# Mutating a minibinder against an Orientia tsutsugamushi DnaA domain protein

The target is the DnaA N-terminal domain-containing protein from Orientia tsutsugamushi.

Target sequence: MYGYKIQDLQVTQFEQPTTVSQKQINEEEYLLNLSKQFDSNSTWYKVRESLIKSYGQTIDKKYFSELNIINEDNVSKKIFIKAKTGFADSYITSNHMENLAHAFKAQGFSFELVKFSNFNKI

Starting binder sequence: SRRRIRELEREADRLDRQGDRLVRRYLRILERGEASQEEADRRFVEEHDPLLERYLAVERELLAEEAAEAAAQ

All structures and changes in binding described here are computer predictions, not laboratory measurements.

## Round 1: E59M

On the binder's second helix, E59 hydrogen-bonds to the backbone of target G86 and rests against target F116. What happens when it becomes methionine?

The mutation is predicted to impair binding, so the starting design remains the baseline. The variant cannot be placed reliably on the target. Methionine could suit an aromatic neighbour, but it is probably a poor substitute for the carboxylate as a hydrogen-bond partner.

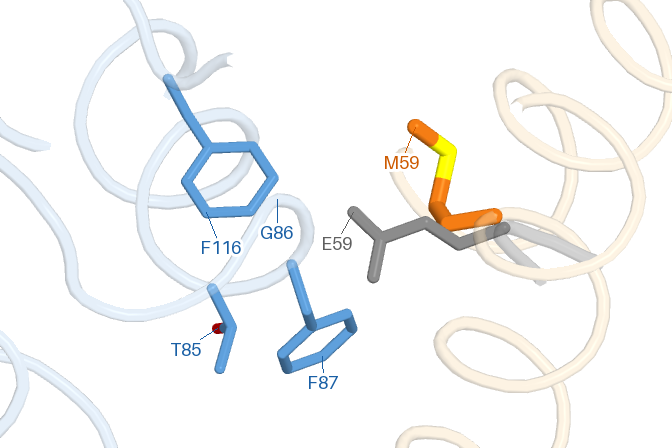
E59M overlaid on the earlier design's pose, with the old side chain in gray, the new one in orange and target T85, G86, F87 and F116 in blue. These views use one predicted model apiece and draw its polar contacts as dashes; some don't hold up in repeat predictions, and the text doesn't count them.

## Round 2: L52Y

Binder L52, also on helix 2, leans against target F87. How does a tyrosine fare here?

L52Y outperforms the starting design in silico and becomes the baseline. The tyrosine keeps the contact with target F87, reaches target T85 and forms a hydrogen bond with target E66. In this design, the benefit may come from a ring that preserves nonpolar contact while its hydroxyl finds a polar partner.

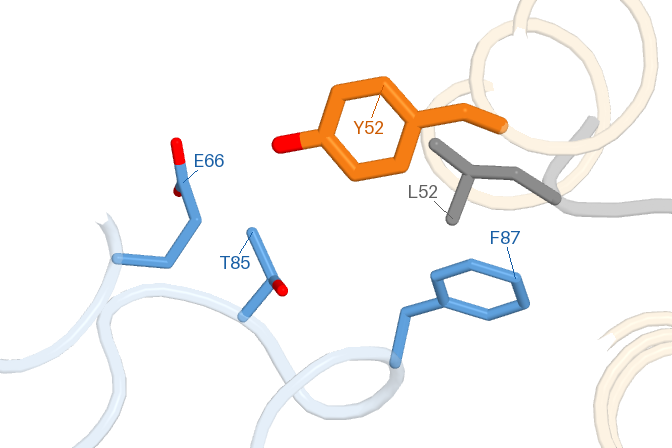
L52Y with target residues E66, T85 and F87.

## Round 3: A12E

A12 sits on the binder's first helix and has no consistent contact with the target. Does changing it to glutamate matter?

Predicted binding is reduced, and the alanine stays. No dependable bound arrangement emerges, so contacts do not explain the result. One possibility is that a longer, charged side chain is awkward in a stretch of helix already rich in acidic residues.

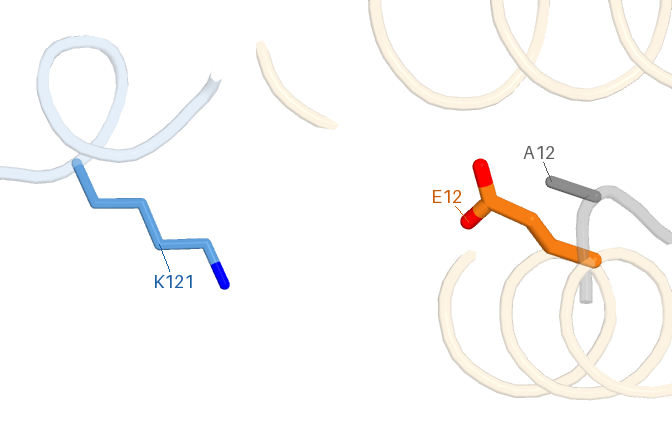
A12E shown with target K121.

## Round 4: E59K

In the baseline, binder E59 still accepts a hydrogen bond from the backbone of target G86. What does reversing its charge with lysine do?

The modelled interface deteriorates sharply, leaving the binder's position uncertain, and the mutation is dropped. Lysine's charged amine cannot accept a hydrogen bond. Together with the methionine result, this suggests that the site prefers an acidic side chain and is especially unsuited to a positive one.

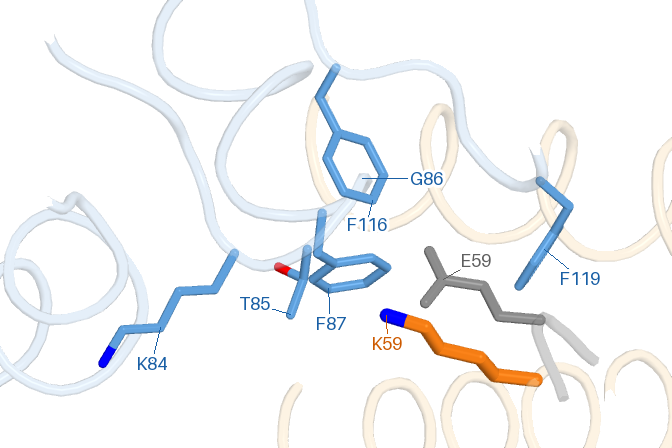
E59K with target K84, T85, G86, F87, F116 and F119.

## Round 5: D16S

D16, on binder helix 1, forms a hydrogen bond with target S90. What follows from swapping it for a small, neutral serine?

Predicted binding is greatly improved, and D16S joins L52Y in the baseline. The serine lies against target F87. Elsewhere, binder R24 gains a hydrogen bond to target N95, and binder Y55 gains one to the backbone of target G86. Binder E59 loses its own bond to that backbone, and binder F44 loses contact with target K62.

A small, uncharged residue may sit more comfortably beside the target's aromatic ring, although with so many contacts shifting, the cause is hard to isolate.

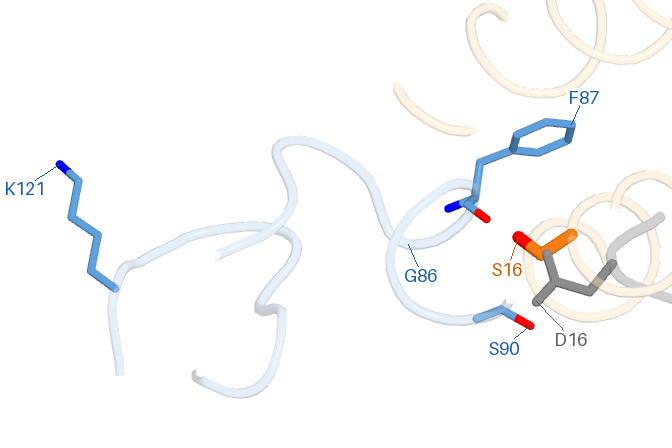
D16S with target G86, F87, S90 and K121.

## Round 6: E66F

Near the end of helix 2, the binder's own E66 touches target F119. What if it becomes a phenylalanine?

The mutation is predicted to be tolerated, with no clear gain, and is not carried forward. The new ring meets target N118, F119 and I122. These lie at the tail of the target chain, where extra contact may count for little.

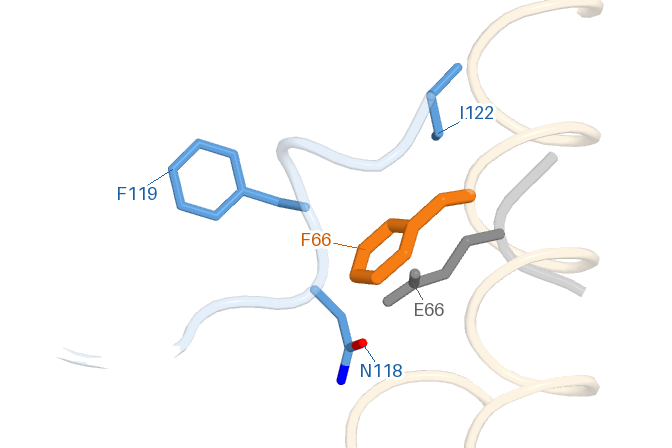
Binder mutation E66F with target N118, F119 and I122.

## Round 7: Y52P

Binder Y52 hydrogen-bonds to target E66 and sits against target F87. How does the design respond to proline at this point in helix 2?

Predicted binding is essentially unchanged, and the baseline keeps tyrosine. Proline still touches target F87 but cannot make the bond to target E66. Binder S16 trades its contact with target F87 for a hydrogen bond to target S90, binder D20 settles against target N95, and binder Y55 loses its bond to target G86.

The tyrosine's hydrogen bond thus seems dispensable, at least with D16S present. Proline usually strains a helix, so this tolerance should not be assumed elsewhere.

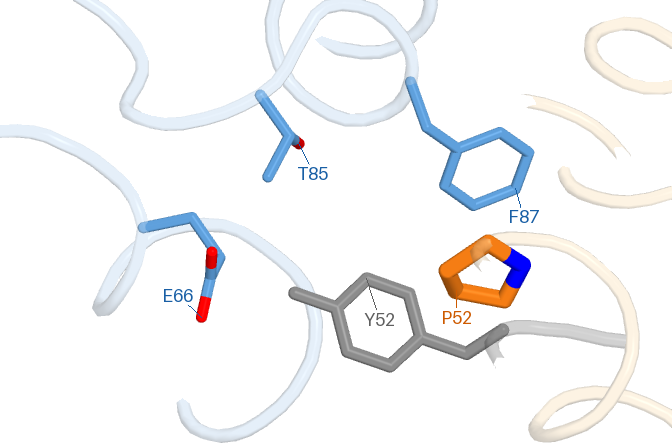
Y52P with target E66, T85 and F87.

## Round 8: D49W

D49, on binder helix 2, forms a salt bridge with target K62. What is the effect of putting tryptophan there?

D49W is predicted to be severely damaging, and the aspartate is retained. The variant yields no trustworthy model of the complex. Losing the charge pair is a likely cause, though the bulky ring may also be hard to accommodate.

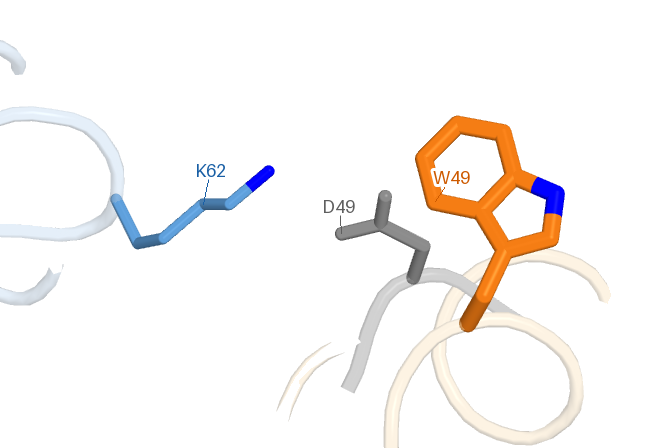
D49W overlaid on the earlier design's pose, with target K62.

## Round 9: F44E

The ring of binder F44, on helix 2, rests on target T58. How does glutamate compare?

It underperforms in silico by a wide margin, so phenylalanine stays. How this variant would sit on the target is unclear. The mutation probably removes a useful nonpolar surface and puts a charge where it would be costly to shield from water.

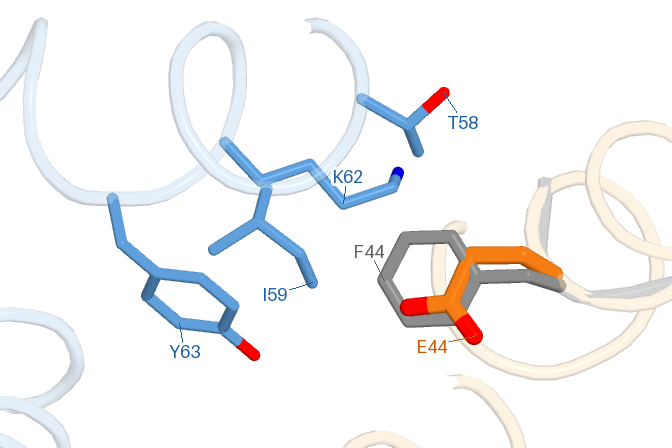
F44E with target T58, I59, K62 and Y63.

## Round 10: Y26L

From helix 1, binder Y26 lies across target T58 and I59. What happens with leucine in its place?

Predicted binding is greatly reduced, with no well-defined docking, and the baseline is kept. Leucine is hydrophobic and suits helices, but it is shorter than tyrosine and lacks its flat ring. This patch may need that reach and shape as well as a nonpolar surface.

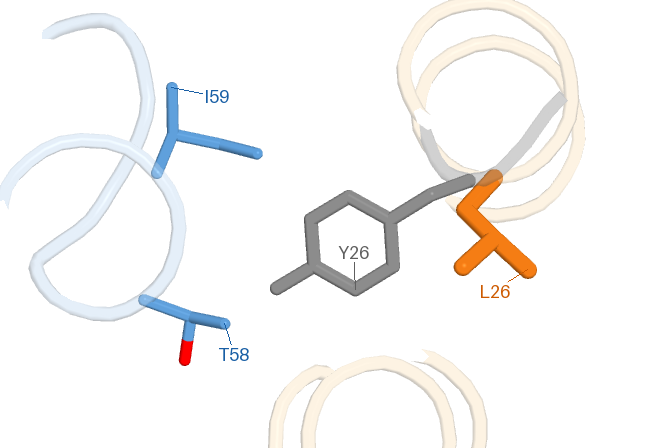
Y26L superimposed on the earlier design's pose, with target T58 and I59.

## Round 11: E9H

Binder E9, early in helix 1, only grazes target N118. Does histidine make a difference?

The variant performs about as well as the baseline in silico and is not adopted. Histidine finds no lasting partner on the target. Binder S16 also loses contact with target F87, and binder R24 loses its hydrogen bond to target N95, which suggests that neither interaction is essential.

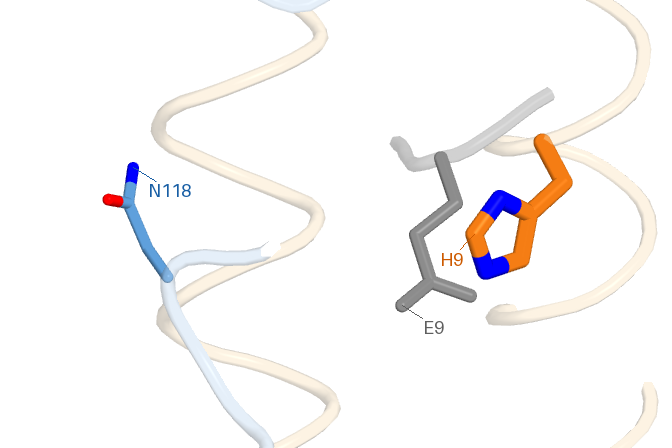
E9H shown with target N118.

## Round 12: D20M

D20, on binder helix 1, hydrogen-bonds to target N95. What comes of exchanging it for methionine?

The modelled interface improves, and D20M enters the baseline alongside D16S and L52Y. Methionine nestles against target Y91, while the hydrogen bonds to target N95 from both this position and binder R24 disappear. A flexible, nonpolar side chain against an aromatic ring plausibly offers more than polar bonds that must compete with water.

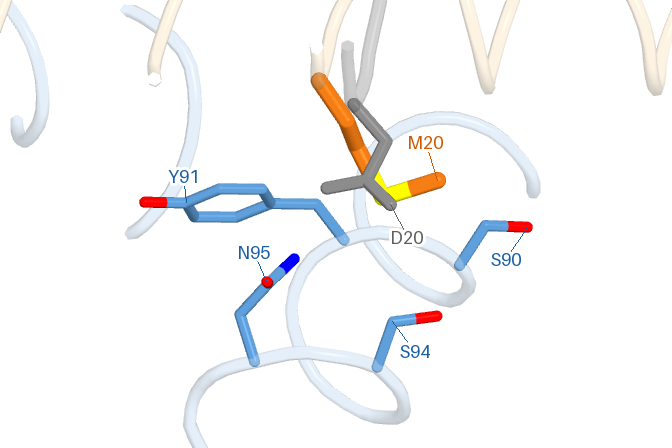
D20M with target S90, Y91, S94 and N95.

## Round 13: L15V

Binder L15, on helix 1, makes only glancing contact with target F87. How does the smaller valine do?

L15V is predicted to impair binding, so leucine remains. Valine brushes target F87 much as leucine does, and binder L62 gains a contact with target F119, so the contacts do not account for the decline. Valine branches close to the backbone and is less favorable in helices, which could contribute.

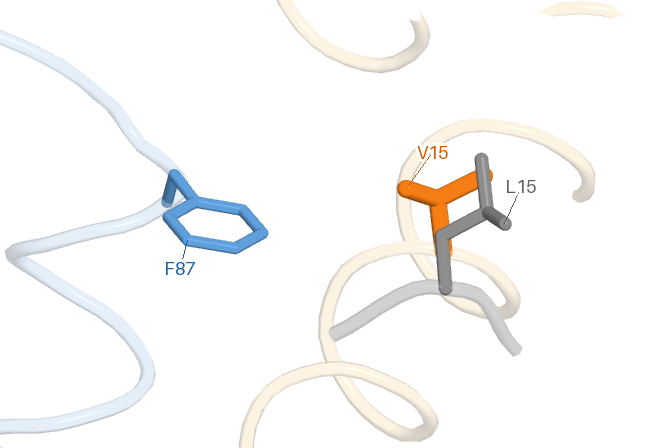
L15V shown with target F87.

## Round 14: D41M

On binder helix 2, D41 makes a hydrogen bond to target T58. What does an aspartate-to-methionine swap do at this site?

It underperforms the baseline badly in silico and is set aside. No convincing bound structure is predicted. The carboxylate probably serves as a specific partner for the threonine, a role methionine fills poorly. The same swap is predicted to be advantageous at binder position 20, so its value seems to depend on the surroundings.

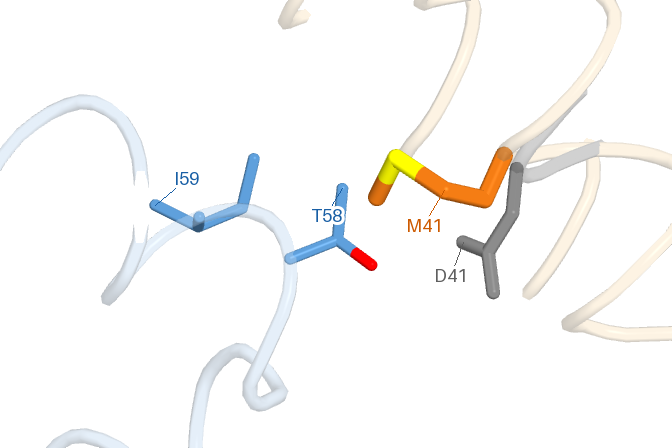
D41M overlaid on the earlier design's pose, with target T58 and I59.

## Round 15: Q37G

Q37, near the start of binder helix 2, lightly brushes target K23. What if glycine removes the side chain altogether?

The change is predicted to be tolerated, leaving the design about level with the baseline, which keeps its glutamine. Glycine makes no persistent contact with the target, so the original touch probably contributes little.

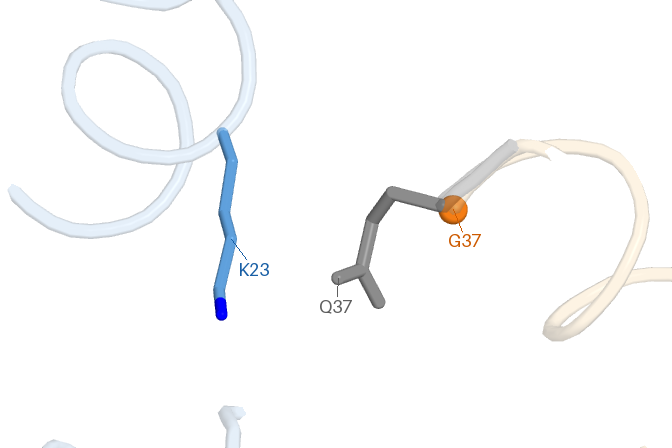
Q37G shown with target K23.

## Round 16: D41L

Leucine is branched like aspartate but has no charge. How does it fare in place of binder D41, the hydrogen-bond partner of target T58?

The modelled interface deteriorates markedly, the binder has no reliable placement, and aspartate is kept. Both leucine and methionine lack the carboxylate, which points to polar chemistry as the likely requirement here.

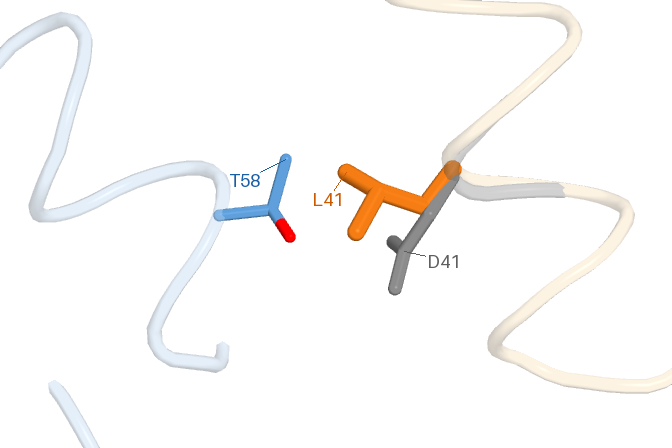
D41L superimposed on the earlier design's pose, with target T58.

## The final design: D16S, D20M and L52Y

The best design overall carries D16S, D20M and L52Y, and it far outperforms the starting sequence in silico.

Final binder sequence: SRRRIRELEREADRLSRQGMRLVRRYLRILERGEASQEEADRRFVEEHDPLYERYLAVERELLAEEAAEAAAQ

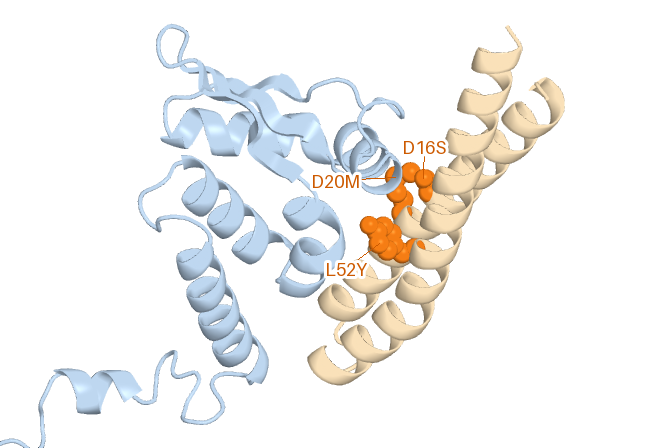
The whole final complex, with the target in pale blue, the binder in pale orange and the side chains changed by D16S, D20M and L52Y as orange spheres.

## What this target wants from a binder

The predictions favor a nonpolar face built from both helices. Binder Y26 and F44 cover target T58 and I59, and both appear best left aromatic. Methionine is preferred to aspartate at binder position 20, against target Y91, and a small, neutral serine is strongly preferred to aspartate at position 16. At binder position 52, beside target F87, tyrosine is favored over leucine, although proline does about as well once D16S is present.

The models also favor three acidic anchors. In the final complex, binder D41 hydrogen-bonds to target T58, and binder D49 pairs with target K62. Binder E59 again bonds to the backbone of target G86 and also forms a salt bridge with target K121.

Other modelled contacts are untested by mutation. Binder V23 meets target I59, Y63 and Y91, and binder H48 touches target K62 and F87 while hydrogen-bonding to target Y63. Binder Y55 lies over target G86 and F87, bonding to the latter's backbone, and binder L63 touches target K121.

The predictions argue against making the acidic anchors hydrophobic, reversing the charge at binder position 59, or replacing the rings at 26 and 44 with leucine and glutamate respectively. They also favor keeping binder A12 and L15, even though these make little contact. The changes tried at the binder's edges, at positions 9, 37 and 66, leave predicted binding about the same.